The target is a bacterial STAS domain-containing protein.

Target sequence: MDFKAEKFGDVTVIHIFLSRATLAKAVEFKDYAISMINNGNTKLIADLSICEYIDSTFLGAMVSVLKKTNTMGGDLRLVYNKEVTNLMFVLTRMDKVFKVFTVLNDAISSFNPGFGTLTWK

Starting binder sequence: SMTNEEKDDLLEELFAELVDVLFAKYEERKRKGKSLEKIKKIIADGVYEGLMLLTLPPEKRPAAIERMRELIEEAKAL

This is the structural model for those sequences.
């Protein structure tokens, strides 16, 4: 099972159980995530914490998912493991397109920040 | 003429090609022991522009396709 969804309130985490997220799995991820969006799950997190490598095709699939959920008022946010070298994240400006986190709970909380918690960035 | 869906598919394919060409140039320079500072900046800027082209509305997709092809040719010339 390459993908597994887990709900935390109105947030849906898609766990990606791939060490290498590439062409063959990009289409599957895109279809899986778009199905979630069409069912009303528009606050999405792609959990890439075990992925050691993503390629350009998977990156494009993630952008397509982001575009789709944004039309529904949602977002796609990413979690990656900072202890794993991922050249795509290091050399690209993915943090300018996606909100990226290294801790899953921070990504989940990012969709529903507390009223009394003031975080300025 | 192409549909908007076919243009989006083409843009995604071209974006994948752009990224692949840029990373191939990076790996070539790394293997040769060359400085990576300039190529890293070129990759960051090129990938970012490519991502923005993917988000353009339907009426701008023909221009986005042309611009993506230009980026690919620029990357190949590195």
């Amino acid at each position: 099972m390459d993908f597994k969804a887990e709900k935390f309130g109105d947030v849906t985490v898609i766990h990606i159980f791939l060490s290498r997220a590439t062409l063959a799995k990009a289409v599957e991820f895109k279809d899986y995530a778009i199905s979630m969006i069409n069912n009303g799950n528009t606050k999405l997190i792609a959990d890439l914490s075990i992925c050691e490598y993503i390629d350009s095709t998977f990156l494009g699939a993630m952008v397509s998912v982001l575009k789709k959920t944004n039309t529904m008022g949602g977002d796609l946010r990413l979690v990656y493991n900072k202890e794993v070298t991922n050249l795509m994240f290091v050399l690209t400006r993915m943090d300018k397109v996606f909100k990226v986190f290294t801790v899953l709970n921070d990504a989940i909380s990012s969709f529903n920040p507390g009223f009394g918690t003031l975080t300025w960035k | 003429s192409m549909t908007n869906e076919e243009k989006d598919d083409l843009l995604e394919e071209l974006f994948a090609e752009l990224v692949d060409v840029l990373f191939a140039k990076y790996e070539e320079r790394k293997r040769k022991g060359k400085s990576l500072e300039k190529i890293k900046k070129i990759i960051a800027d090129g990938v970012y522009e490519g991502l923005m082209l993917l988000t353009l509305p339907p009426e701008k997709r023909p221009a986005a396709i042309e611009r993506m092809r230009e980026l690919i040719e620029e990357a190949k010339a590195l």

All structures here are computed, so every effect on binding is a prediction and not a measurement.

## Round 1: A63K

Q: The binder's A63, in helix 3, makes no stable contact with the target. What does A63K do?

A: Predicted binding is about the same, and the starting sequence remains the working design. The lysine finds no lasting partner either, which probably explains the indifference.

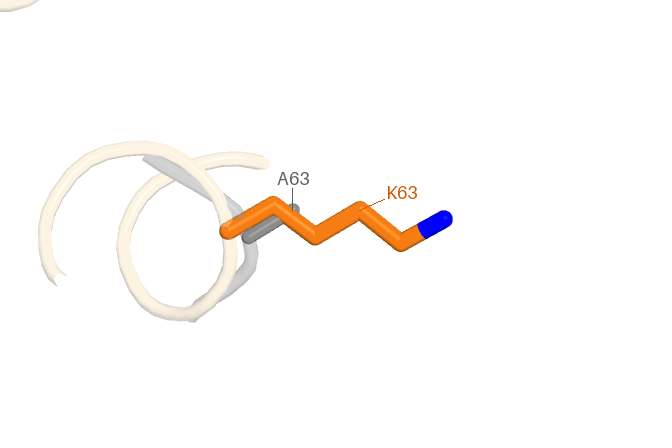
A63K, with the old side chain gray and the new one orange; target residues, blue in close-ups, are too distant to appear here. Only one of the repeated predictions is pictured each time, with dashes for its possible hydrogen bonds; some don't hold up in repeat predictions, and the text doesn't count them.

## Round 2: K40L

Q: K40, in binder helix 2, rests against the target's L91. How does K40L fare?

A: It is predicted to bind worse and is dropped. The binder can no longer be placed reliably on the target. Leucine would seem a natural partner for L91, so the contacts do not explain this result.

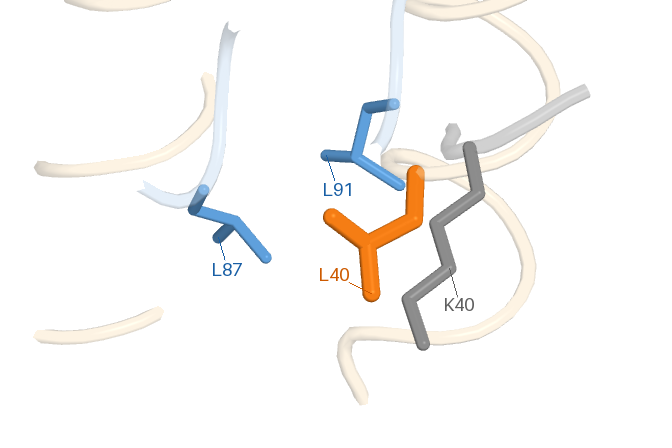
K40L beside target residues L87 and L91.

## Round 3: F23D

Q: F23, in binder helix 1, nestles among the target's L87, M88, L91 and T92. What follows from F23D?

A: The mutation is computed to be unfavorable, so F23 stays. No dependable bound arrangement emerges. Aspartate probably suits this largely nonpolar patch poorly, since burying its charge means shedding water with little in return.

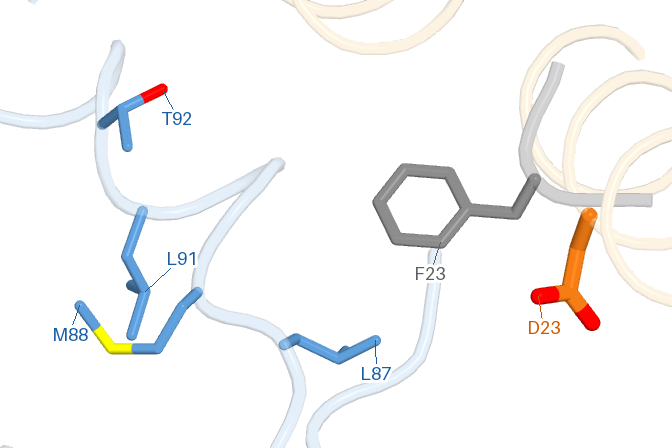
F23D with target residues L87, M88, L91 and T92.

## Round 4: E27K

Q: E27, in binder helix 1, only grazes the target's L87. What happens when E27K reverses its charge?

A: Binding is predicted to change little, and the mutation is not kept. The lysine has no persistent target contact, suggesting that charge matters little at this edge.

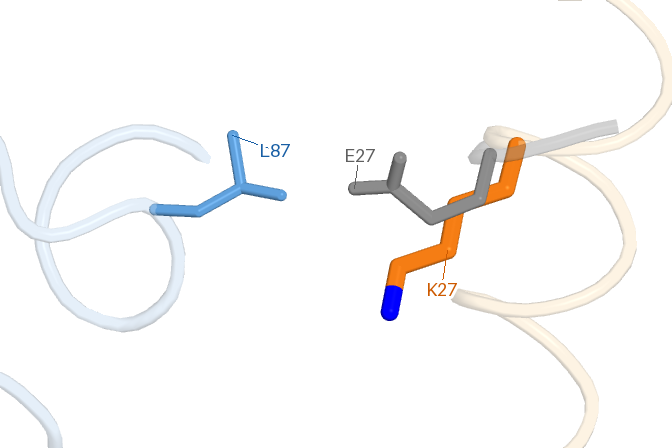
E27K near the target's L87.

## Round 5: E27R

Q: E27R replaces the same glutamate, at the fringe of the target's L87, with arginine. What is the effect?

A: The computed result is neutral, leaving the working design unchanged. Arginine can donate several hydrogen bonds, but it settles on no target residue, and the side chain of L87 could accept none.

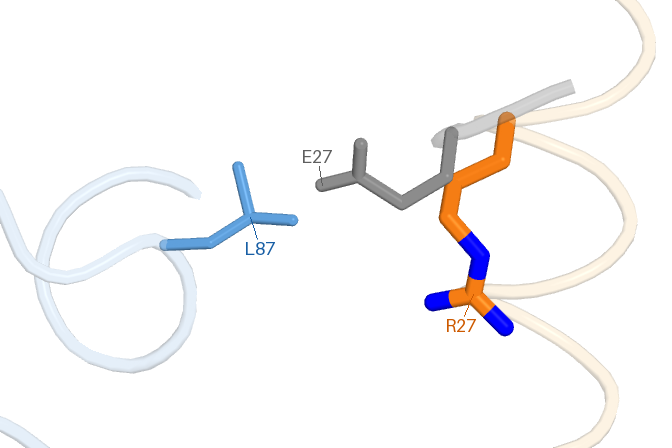
E27R near the target's L87.

## Round 6: E27D

Q: E27D keeps the charge but shortens the side chain that brushes the target's L87. How does it compare?

A: It is predicted to bind about as well, and E27 is retained. Aspartate makes no lasting contact. Taken together, these substitutions suggest that the position contributes little to the interface.

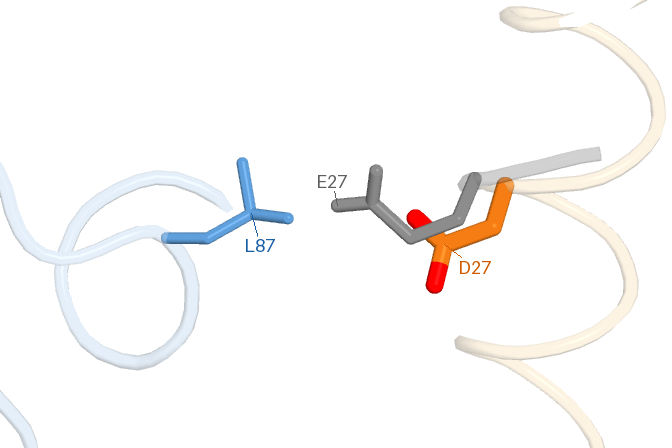
E27D near the target's L87.

## Round 7: V19L+F23Y+Y26E+K40R

Q: In binder helix 1, V19 touches the target's S56, and F23 its L87, M88, L91 and T92. The binder's Y26 (helix 1) and K40 (helix 2) both meet L91. What does V19L+F23Y+Y26E+K40R do?

A: The combination is predicted to impair binding and is discarded. The modeled complex is too uncertain to assign contacts. A new hydroxyl and carboxylate near the nonpolar patch may be costly, but no single mutation can be blamed.

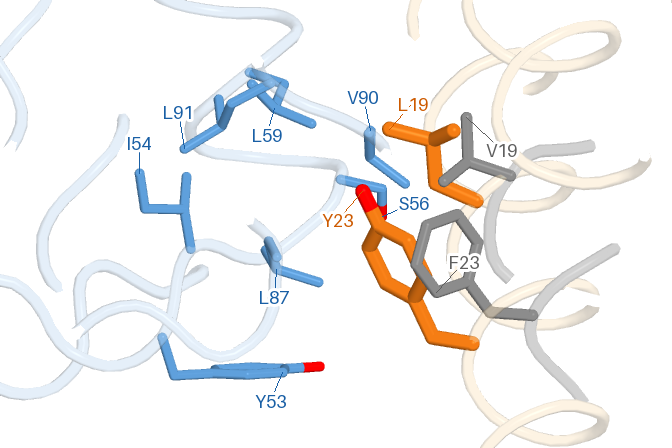
F23Y and V19L with target residues Y53, I54, S56, L59, L87, V90 and L91.

## Round 8: L51M

Q: L51, in binder helix 2, lies against the target's V63 and V97. What comes of L51M?

A: This variant is predicted to bind far better and becomes the working design. Methionine meets the same valines. Elsewhere, the binder's M52 now touches V97, and its L56 gains a backbone hydrogen bond to the target's K67. Leucine's branched end may have fitted awkwardly, so removing it could let the helix settle.

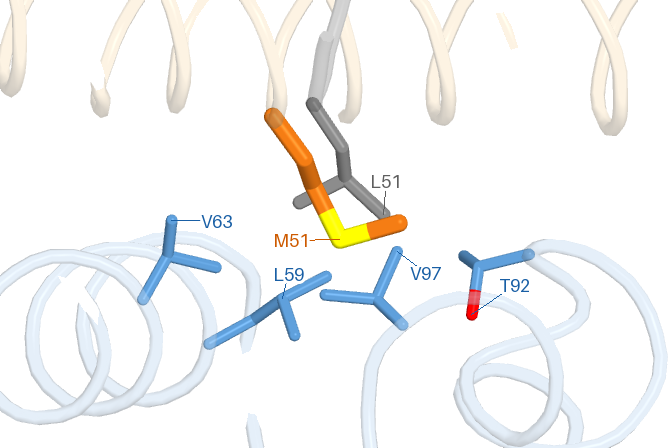
L51M with target residues L59, V63, T92 and V97.

## Round 9: M51A

Q: M51A trims the binder side chain touching the target's V63 and V97 to a methyl group. What happens?

A: Predicted binding holds roughly level, and M51 stays. Alanine still reaches both valines. The binder's M52 loses the target's V97, while its I43 and A44 gain contact with the target's T92 and R93, respectively. Avoiding leucine's shape therefore seems to matter more than having methionine's length.

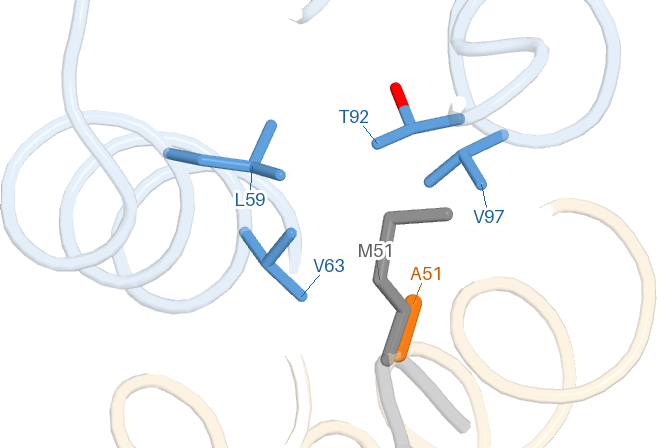
M51A with target residues L59, V63, T92 and V97.

## Round 10: F23L

Q: The ring of the binder's F23 spans the target's L87, M88, L91 and T92. How does F23L fare?

A: No appreciable change in binding is predicted, so F23 remains. Leucine keeps only M88 and L91 as partners. Set beside F23D, this suggests that nonpolar character matters more here than an aromatic ring.

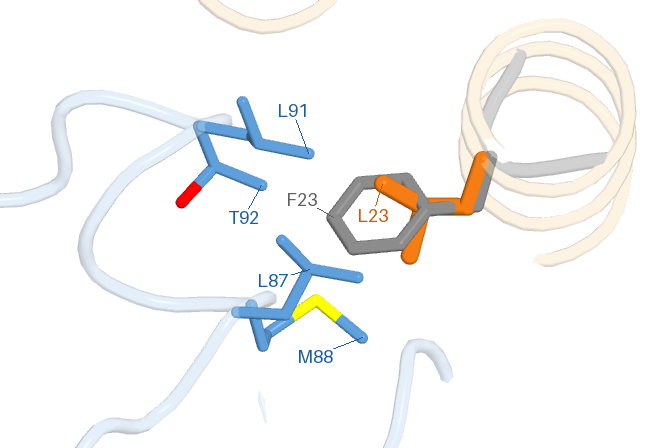
F23L with target residues L87, M88, L91 and T92.

## Round 11: T55I

Q: T55, at the end of binder helix 2, leans on the target's K67. What does T55I do?

A: It is computed to be neutral and is not adopted. Isoleucine contacts the target's V63 instead, perhaps trading one modest interaction for another of similar worth.

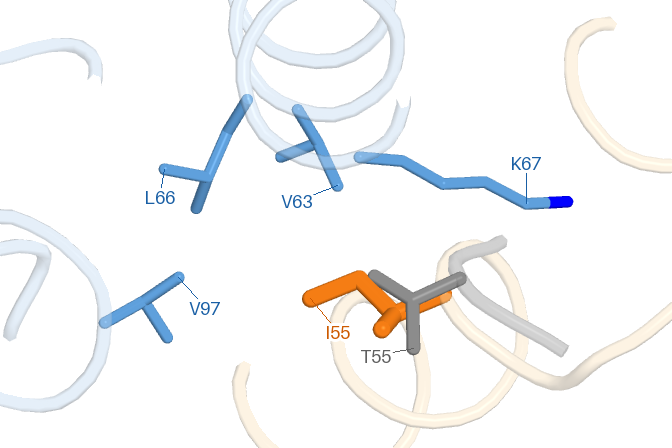
T55I with target residues V63, L66, K67 and V97.

## Round 12: L56W

Q: L56, in a binder loop, forms a backbone hydrogen bond with the target's K67. What is the effect of L56W?

A: The variant is predicted to bind much as before, and L56 is kept. Tryptophan only skims K67, so the hydrogen bond appears dispensable, and the large ring probably finds little target surface to cover.

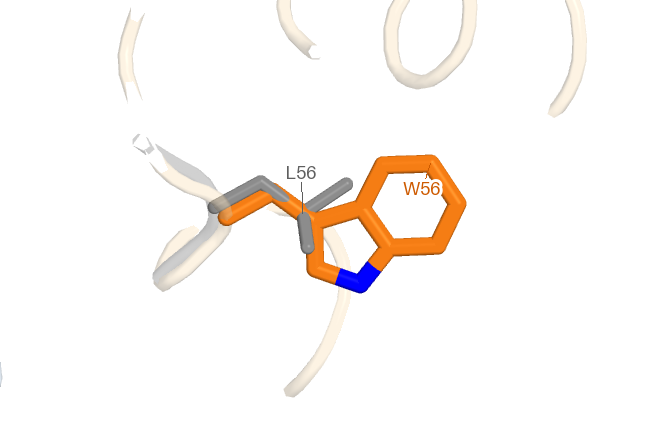
L56W, with no target residue near enough to draw.

## Round 13: M52D

Q: M52, in binder helix 2, touches the target's V97. How does M52D compare?

A: Binding is predicted to be worse, and the mutation is set aside. Aspartate holds no stable target contact. The V97 contact also vanishes in round 9 without evident cost, so the likelier cause is a charge near nonpolar surface, or aspartate's poor fit in a helix.

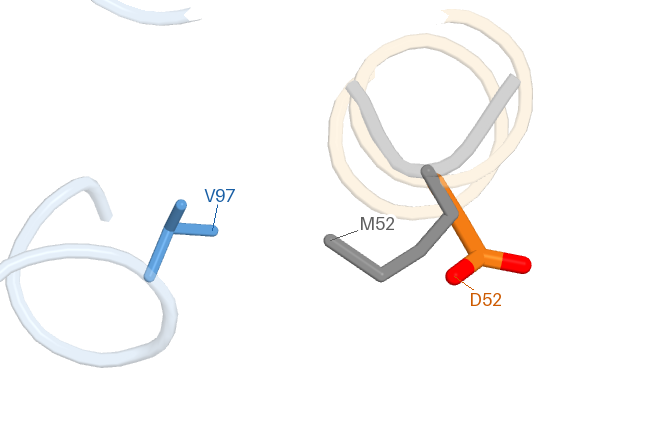
M52D near the target's V97.

## Round 14: R61Y

Q: R61, in binder helix 3, sits close to the target's K67, which is also positive. What follows from R61Y?

A: The mutation is predicted to improve binding and joins L51M in the working design. Tyrosine forms a hydrogen bond with K67. The gain may come from that bond, from relief of charge repulsion, or from both.

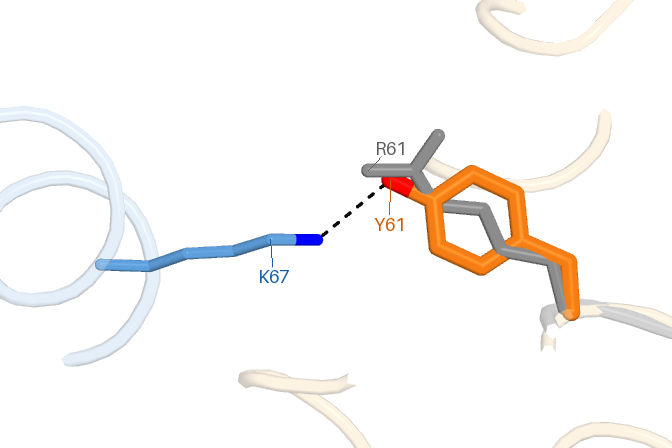
R61Y beside the target's K67.

## Round 15: A16V+A24E+L54M+T55L

Q: In binder helix 1, A16 touches the target's S56 and makes a backbone hydrogen bond to it, while A24 has no regular partner. In helix 2, L54 meets the target's V63, and T55 now only grazes V63 and K67. What does A16V+A24E+L54M+T55L do?

A: The set is computed to be favorable, and all four mutations are carried forward. V16 lies against the target's S56 and T57, while E24 has no lasting contact. M54 keeps the target's V63 and makes a backbone hydrogen bond to its K67, and L55 covers its V63, L66 and K67. The binder's E12 gains contact with the target's G60, and its L56 loses the bond to K67. Broader nonpolar packing is a plausible cause, though no mutation is tested alone.

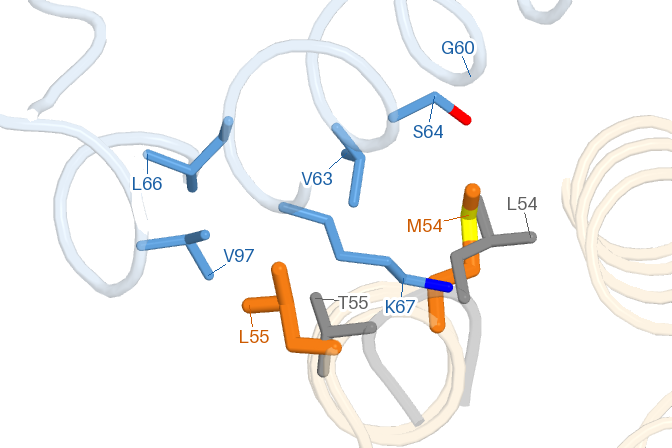
L54M and T55L with target residues G60, V63, S64, L66, K67 and V97.

## Round 16: K40T

Q: The binder's K40 still rests against the target's L91. How does K40T fare?

A: Predicted binding is essentially unchanged, so K40 stays. Threonine maintains the L91 contact, and the binder's M54 additionally touches the target's S64. A positive charge seems unnecessary here, at least in this working design.

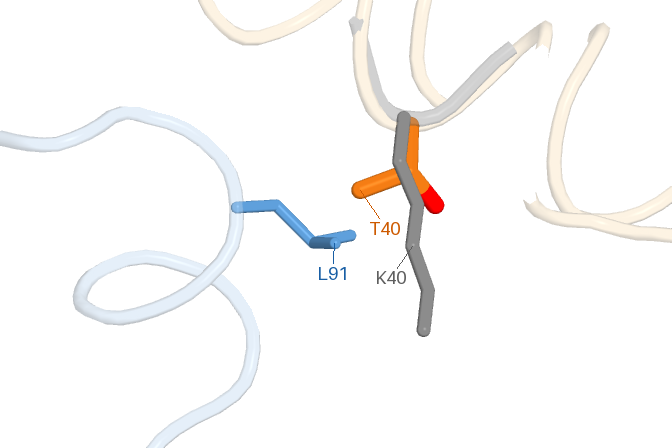
K40T beside the target's L91.

## What the target wants

The best design overall comes from round 15. It carries A16V+A24E+L51M+L54M+T55L+R61Y and is predicted to bind far better than the start, with a confidently modeled interface.

Final binder sequence: SMTNEEKDDLLEELFVELVDVLFEKYEERKRKGKSLEKIKKIIADGVYEGMMLMLLPPEKYPAAIERMRELIEEAKAL

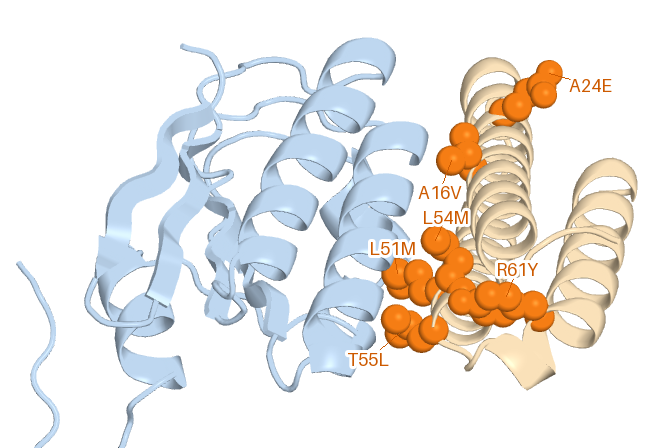
The final complex, with the target pale blue, the binder pale orange and side chains that differ from the start as orange spheres.

The predictions favor nonpolar cover for two target patches. Around the target's L87, M88, L91 and T92, the binder uses V19, F23, Y26, K40, I43 and V47. Position 23 accepts phenylalanine or leucine, and position 40 lysine or threonine. Around the target's V63, L66 and V97, it uses Y48, M51, M54 and L55, with methionine or alanine preferred to leucine at 51. The binder's F15 and V16 add packing along the target helix from S56 to G60.

Polar contacts complete the modeled interface. The binder's D8 forms a salt bridge with the target's K67, its E12 engages the target's K30 and S64, and its D20 hydrogen-bonds to the target's S56, although none of these is varied. Near K67, the predictions favor a neutral hydrogen-bonding tyrosine over arginine at binder position 61. They disfavor aspartate at binder positions 23 and 52, leucine at 40, and V19L+F23Y+Y26E+K40R as a set.